The surface this nanobody covers is built largely from strands, with a patch of hydrophobic side chains and an acidic residue on a nearby helix. It belongs to a DNA-binding protein from the Burkholderia cepacia complex, and the sequence may be just one domain of that protein. Every verdict on binding here comes from a computed interface, with neither structures nor outcomes measured.

Target: MKTHLIPTLHSEPIMTTTDVCQTLGFTVSANLLRSLGTKPIAVTRNATYWRAADFPAICHSIARRLEKLAETTTTAAAPA

Starting nanobody: EVQLVESGGGLVQTGGSLRLSCTASGSISSFDFIGWYRQVPGTQYELVAGILRNGIKIYEDSVKGRFTISRDNAKNTLYLQMNSLKPEDTGMYYCAGAIFSRRRISWGQGTQVTVSS

The predicted pose of the binder on its target:
Amino acid sequence: MKTHLIPTLHSEPIMTTTDVCQTLGFTVSANLLRSLGTKPIAVTRNATYWRAADFPAICHSIARRLEKLAETTTTAAAPA
Amino acid sequence: EVQLVESGGGLVQTGGSLRLSCTASGSISSFDFIGWYRQVPGTQYELVAGILRNGIKIYEDSVKGRFTISRDNAKNTLYLQMNSLKPEDTGMYYCAGAIFSRRRISWGQGTQVTVSS
Repeated sequence: MKTHLIPTLHSEPIMTTTDVCQTLGFTVSANLLRSLGTKPIAVTRNATYWRAADFPAICHSIARRLEKLAETTTTAAAPA
Repeated sequence: EVQLVESGGGLVQTGGSLRLSCTASGSISSFDFIGWYRQVPGTQYELVAGILRNGIKIYEDSVKGRFTISRDNAKNTLYLQMNSLKPEDTGMYYCAGAIFSRRRISWGQGTQVTVSS
């Protein structure tokens, strides 16, 4: 009987930038994601592809950018 | 699921050459993209070179002019000829193939390349 743990999958899911945007619920560019430190797994003329496993890191990088902006912004925006 | 098996790694001196091979259990032409990635433990994978289904070859800037990717569809084999090797090229080299419509990338087990100074 095989266990539920199959630890060495030789394939993994990938996402287009459109897939990432759909999962986030808002639009980001591939250039923004690169500038925040995530490396795409593949780039074609039609799309940029990301590892699905990198999605949490993508989220963290966006959150860190937003926190930094909130710290340095002098606008009269309400605090969180 | 197509399995990929790399070979050809080893220890080589700076300035030396190696040829990596990657053999597929199924048709290599089924991939929209197939290429070589490398990793030093504890770092992210880095694309080294790839071939798109339409034959366009892509190289990382640091290997352009030194590495040549090629494929032989009849033998289901992808090659990476690595010339003028540098210590910076040291790492585990992985063959990987992607089928974009299925949102999947498949990896081989890797072959170690070590370039001594």

Numbering runs sequentially along each chain rather than following an antibody scheme.

At the start, the binder's R103, I105 and W107 form backbone hydrogen bonds with target I14, E12 and H10, much like paired strands. In the binder's CDR3, R103 also makes a salt bridge with target D19, R104 hydrogen bonds to target S11, and F100 rests against target I14, A42, T44 and Y49. Framework Y37 holds target I41.

Each mutant is built on the best design so far, called the working design, and compared with it. All mutations are in the binder.

## Mutant 1: R53→N

Does R53→N bind worse than the starting design?

Prediction: no, it binds better. Neither arginine nor asparagine keeps a steady contact with the target from this CDR2 position. Elsewhere, binder Q44 gains hydrogen bonds to the backbone of target G37 and K39, though the contacts don't show how the mutation brings that about. This mutant becomes the working design.

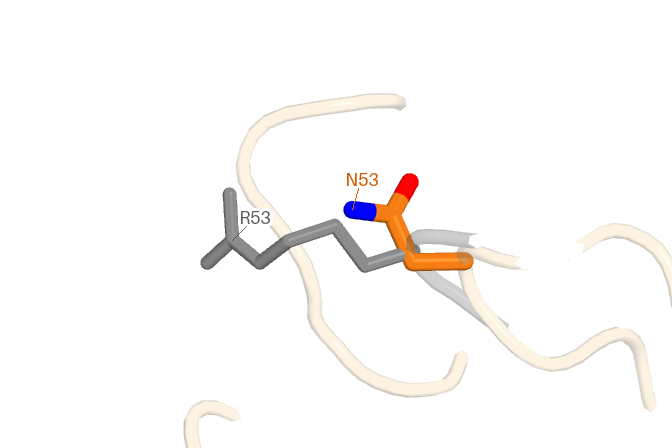
R53→N, with the old side chain in gray and the new one in orange; target residues would be blue, but none is close enough to be drawn. These views use one predicted model apiece and draw its polar contacts as dashes; the text counts only contacts that most of the models share.

## Mutant 2: R103→A and S106→G

Is the version with R103→A and S106→G a better binder than the working design?

Prediction: no, it is far poorer, and cannot be placed reliably on the target. Alanine has neither the charge to pair with target D19 nor arginine's long stem to lie along target I14. Binder S106 only grazes target H10 and S11, but glycine there could loosen the backbone. Either mutation may contribute.

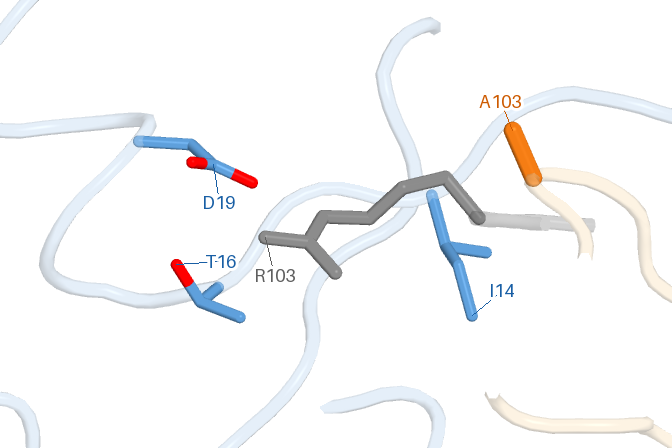
R103→A laid onto the earlier design's pose, beside target I14, T16 and D19.

## Mutant 3: R103→Y and R104→N

Are R103→Y and R104→N bad news for binding?

Prediction: yes, binding suffers badly, and no trustworthy pose emerges. Tyrosine cannot replace the salt bridge to target D19. Asparagine may be too short to copy R104, which hydrogen bonds to target S11 while stretching across E12 and P13. CDR3 also gives up positive charge beside acidic target residues.

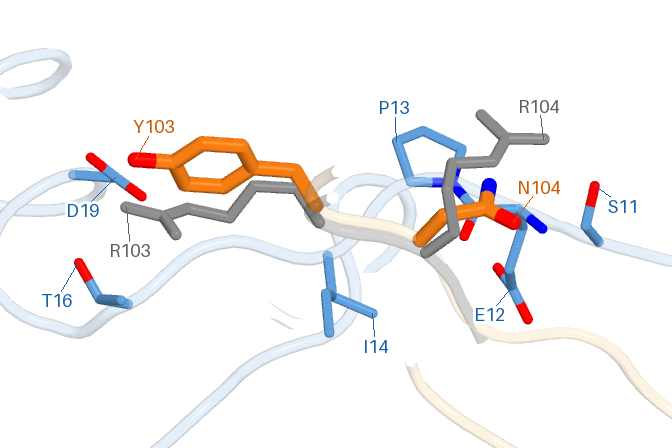
R103→Y and R104→N with target S11, E12, P13, I14, T16 and D19.

## Mutant 4: R103→K and I105→L

Do R103→K and I105→L make a weaker binder than the working design?

Prediction: yes, weaker. Lysine keeps arginine's contacts with target I14 and D19. Leucine keeps isoleucine's contacts with target E12 and I14 and also reaches I41. With nothing visibly lost, the contacts don't explain the decline, and both mutations are set aside.

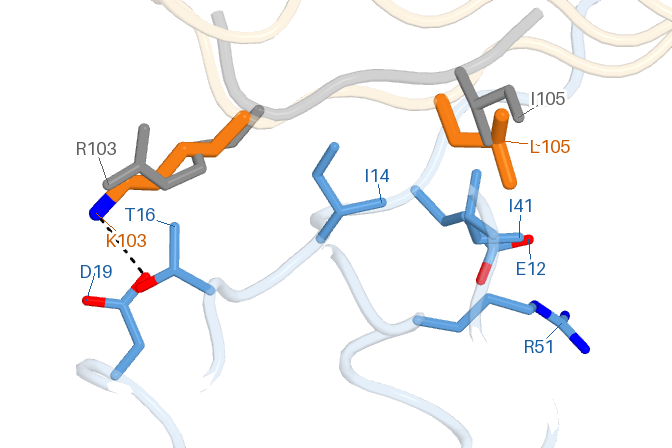
R103→K and I105→L with target E12, I14, T16, D19, I41 and R51.

## Mutant 5: F100→I and R103→M

Does the pair F100→I and R103→M improve on the working design?

Prediction: no, it binds far more poorly, with its position on the target left uncertain. Isoleucine lacks the broad ring that F100 lays against target A42, T44 and Y49. Methionine is long and flexible like arginine, but offers target D19 no charge. The two effects cannot be separated here.

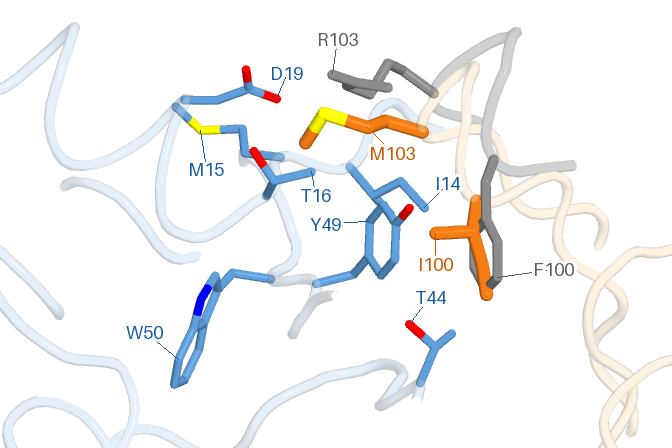
F100→I and R103→M laid onto the earlier design's pose, near target I14, T16, D19, T44 and Y49.

## Mutant 6: F100→L and I105→V

Do F100→L and I105→V spell trouble for binding?

Prediction: yes, a great deal. Leucine still meets target Y49 but no longer covers A42 or T44. Valine retains the contacts with target E12 and I14, while binder Q44 loses its hydrogen bond to target K39. Thinner hydrophobic packing is a plausible cause, since both side chains shrink.

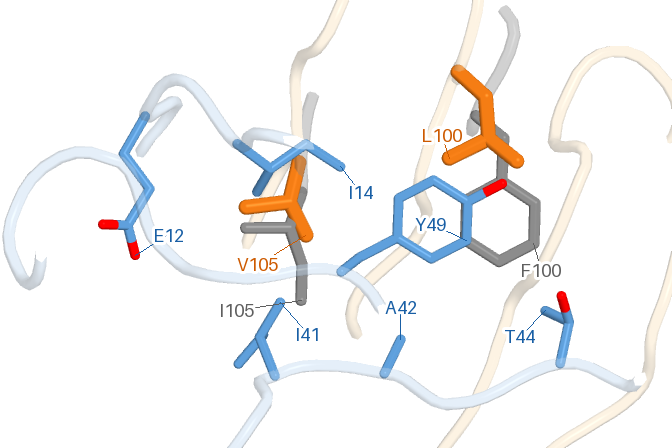
F100→L and I105→V with target E12, I14, I41, A42, T44 and Y49.

## Mutant 7: R104→H

Is the R104→H mutant worse at binding than the working design?

Prediction: yes, far worse, and it finds no convincing placement. This lone mutation shows that the position matters in the model. Histidine is shorter and mostly uncharged, so it probably cannot both hydrogen bond to target S11 and extend over E12 and P13 as arginine does.

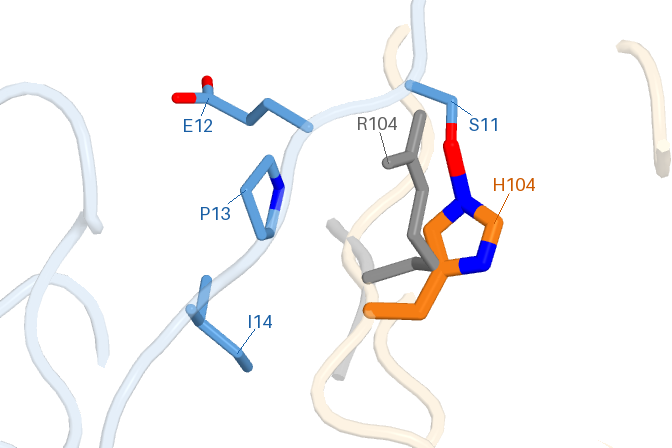
R104→H beside target S11, E12, P13 and I14.

## Mutant 8: G55→R and A98→I

Would G55→R with A98→I give us a better binder?

Prediction: yes, a far better one. In CDR3, A98 only brushes target I14, whereas the larger isoleucine sits against it. Position 55, in CDR2, has no lasting target contact before or after. The pose shifts, and binder R104 leaves target P13. Fuller packing around target I14 is an appealing explanation, but neither mutation is tested alone. Both enter the working design.

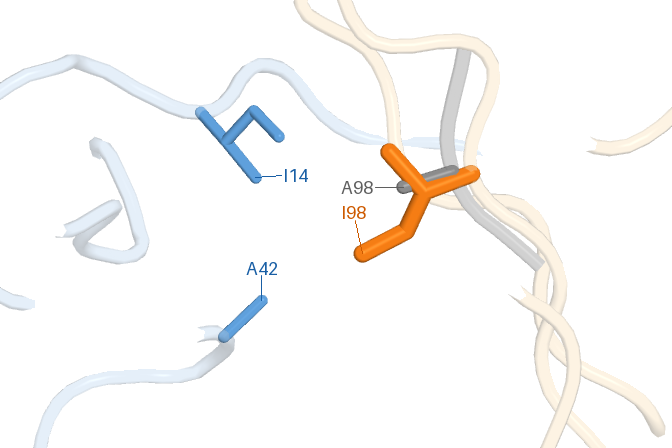
A98→I beside target I14 and A42.

## Mutant 9: R103→F and I105→L

Should we expect R103→F and I105→L to hurt binding?

Prediction: yes, severely, with no dependable pose. Phenylalanine cannot form the salt bridge with target D19, and leucine reshapes a side chain that now touches target E12, I14 and I41. Every uncharged replacement at binder position 103 has left the pose in doubt, though always alongside another mutation.

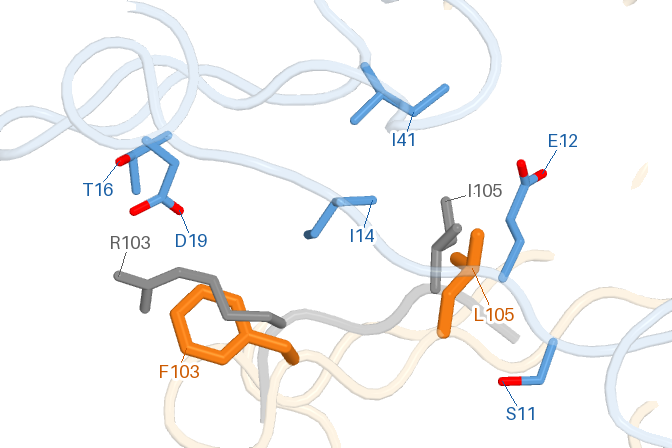
R103→F and I105→L laid onto the earlier design's pose, near target E12, I14, D19 and I41.

## Mutant 10: F33→L and R103→K

Does binding get worse with F33→L and R103→K?

Prediction: no, it gets better. Lysine preserves the salt bridge to target D19 and the backbone bond to I14, and restores side-chain packing with I14 that arginine no longer makes. In CDR1, leucine lightly touches target A42, where F33 had no steady contact. Binder E46 also gains packing and a salt bridge with target K39. The credit can't be divided, and both mutations join the working design.

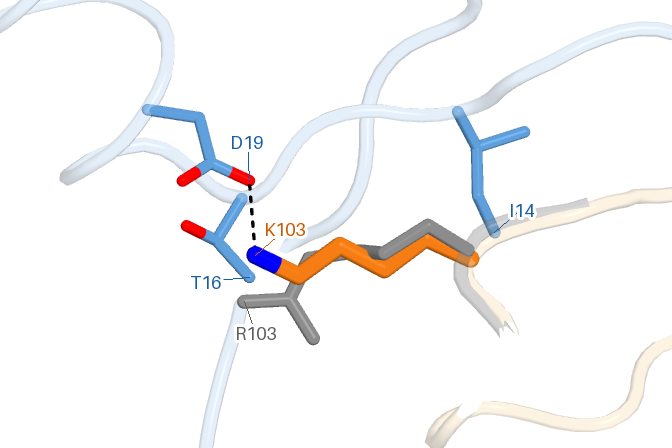
R103→K with target I14, T16 and D19.

## Mutant 11: F100→Y and S106→Q

Is the mutant carrying F100→Y and S106→Q the stronger binder?

Prediction: no, it is the weaker one. Tyrosine covers target A42, T44 and Y49 just as phenylalanine does, and glutamine, like serine, only skims target H10 and S11. The added hydroxyl might be awkward to bury, but the contacts offer no explanation.

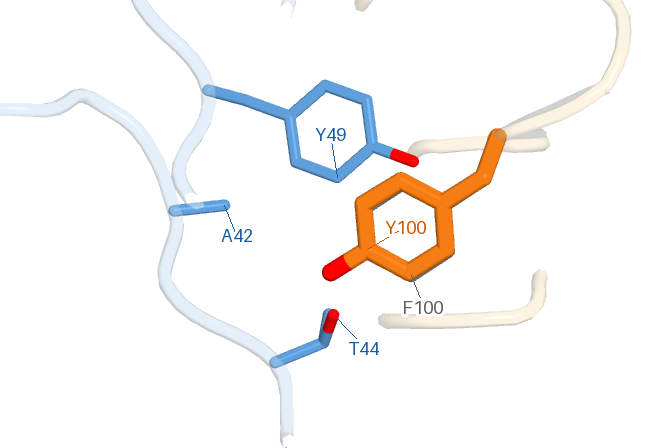
F100→Y against target A42, T44 and Y49.

## Mutant 12: I105→L

Is I105→L by itself bad news for binding?

Prediction: yes, binding suffers. Leucine keeps the backbone bond to target E12 and touches the same residues, E12, I14 and I41. However, binder I98 comes away from target I14, and binder E46 loses its packing with target K39. Isoleucine's particular shape probably suits this strand-like stretch and its neighbors better, which could also account for mutant 4.

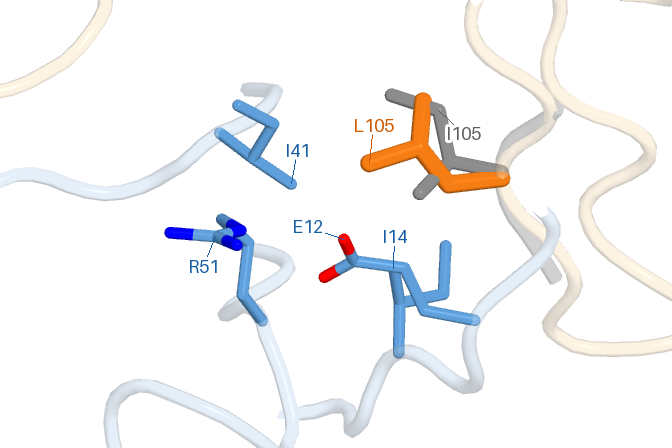
I105→L among target E12, I14, I41 and R51.

## Mutant 13: L52→Y

Does L52→Y leave the binder worse off than the working design?

Prediction: no, the two are comparable. In CDR2, leucine makes only glancing contact with target T44, while tyrosine hydrogen bonds to the backbone of target V43. Binder E46 loses packing with target K39, which may offset that gain. The working design keeps L52.

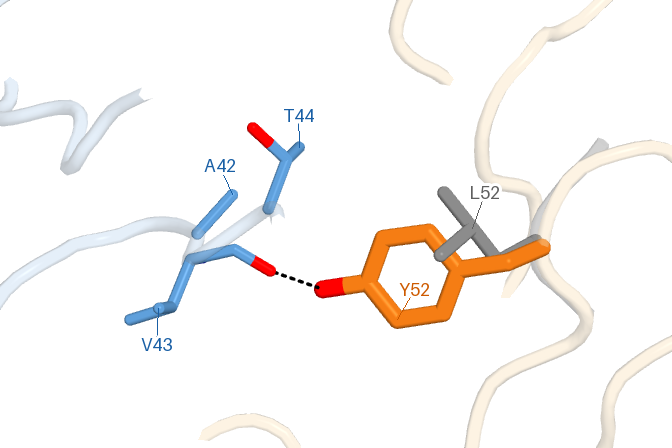
L52→Y near target A42, V43 and T44.

## Mutant 14: F100→Y and R104→F

Can F100→Y with R104→F outdo the working design?

Prediction: no, it binds far more poorly. Phenylalanine lies across target S11, E12 and P13, but arginine's hydrogen bonds to S11 are gone, and a new one from binder S106 apparently doesn't compensate. Tyrosine loses touch with target A42, and binder E46 no longer packs with target K39. Mutant 7 makes the loss of R104 a likely contributor.

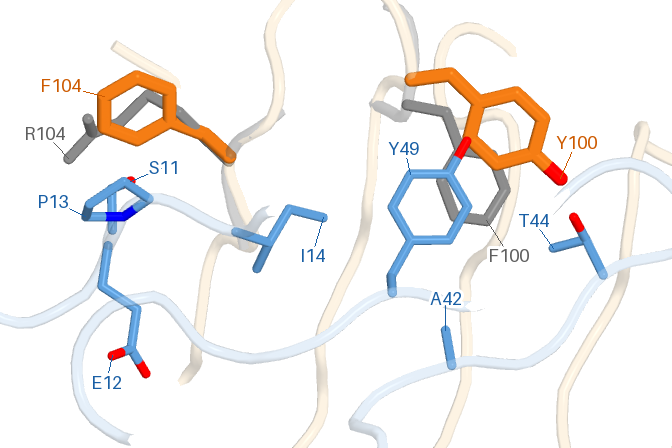
F100→Y and R104→F with target S11, E12, P13, I14, A42, T44 and Y49.

## Mutant 15: L52→Y and S106→P

Do L52→Y and S106→P cost any binding?

Prediction: yes, a lot. Tyrosine now leans on target T44, proline scarcely meets target H10 and S11, and binder E46 again loses packing with target K39. Because L52→Y alone is predicted to be neutral, proline is the likely cause. Its rigid ring may strain the backbone between binder I105 and W107, which both pair with the target.

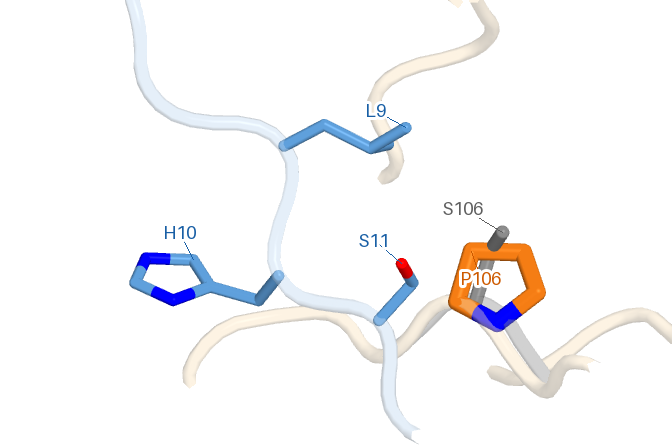
S106→P beside target L9, H10 and S11.

## Mutant 16: F100→V and S106→P

Is binding weaker with F100→V and S106→P?

Prediction: yes, far weaker, and the model cannot settle on a pose. Valine is probably too small to span target A42, T44 and Y49. Proline is already suspect from mutant 15, so valine's share is unknown.

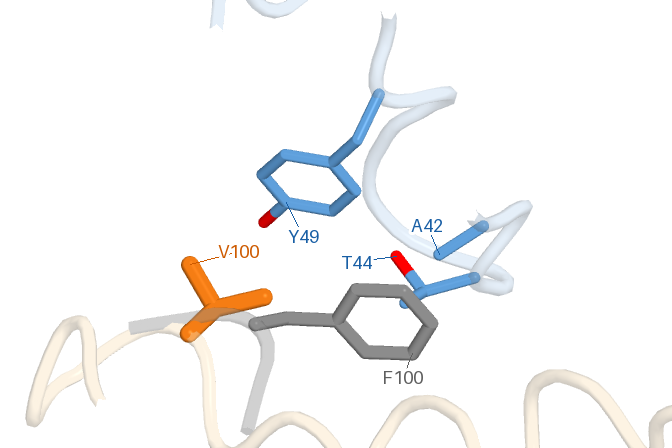
F100→V near target A42, T44 and Y49.

## The overall best

The best design is mutant 10, carrying F33→L, R53→N, G55→R, A98→I and R103→K. It is predicted to bind far better than the start, and its interface is modelled with confidence.

Final nanobody: EVQLVESGGGLVQTGGSLRLSCTASGSISSFDLIGWYRQVPGTQYELVAGILNNRIKIYEDSVKGRFTISRDNAKNTLYLQMNSLKPEDTGMYYCAGIIFSRKRISWGQGTQVTVSS

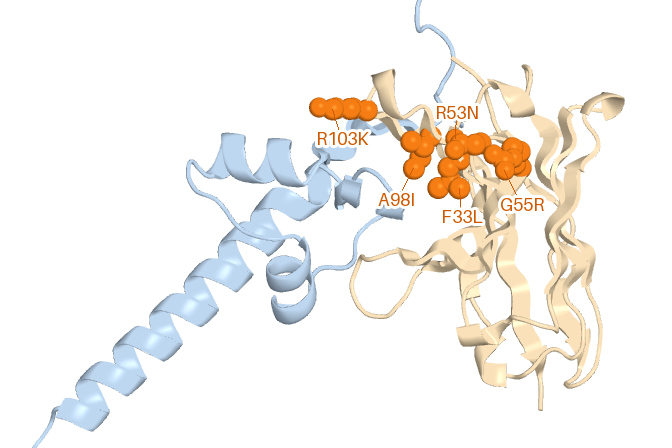
The whole final complex, with the target in pale blue, the binder in pale orange and side chains that differ from the start as orange spheres.

## What this target wants

The predictions favor a binder whose residues 103, 105 and 107 pair their backbone with target I14, E12 and H10. Along that stretch, they prefer lysine or arginine at 103 for target D19, arginine at 104 for target S11, isoleucine at 105 and serine at 106.

For the hydrophobic patch, the best designs place binder I98 against target I14 and F100 across target A42, T44 and Y49, although neither position is varied alone. The framework contributes too: binder Y37 and W107 meet target I41, while binder Q44 and E46 engage the target loop around K39.

The predictions argue against removing the positive charge at binder positions 103 or 104, shrinking the ring at 100 or putting proline at 106. They also call for caution with conservative swaps, since leucine at 105 touches the same target residues as isoleucine and is still expected to bind less well.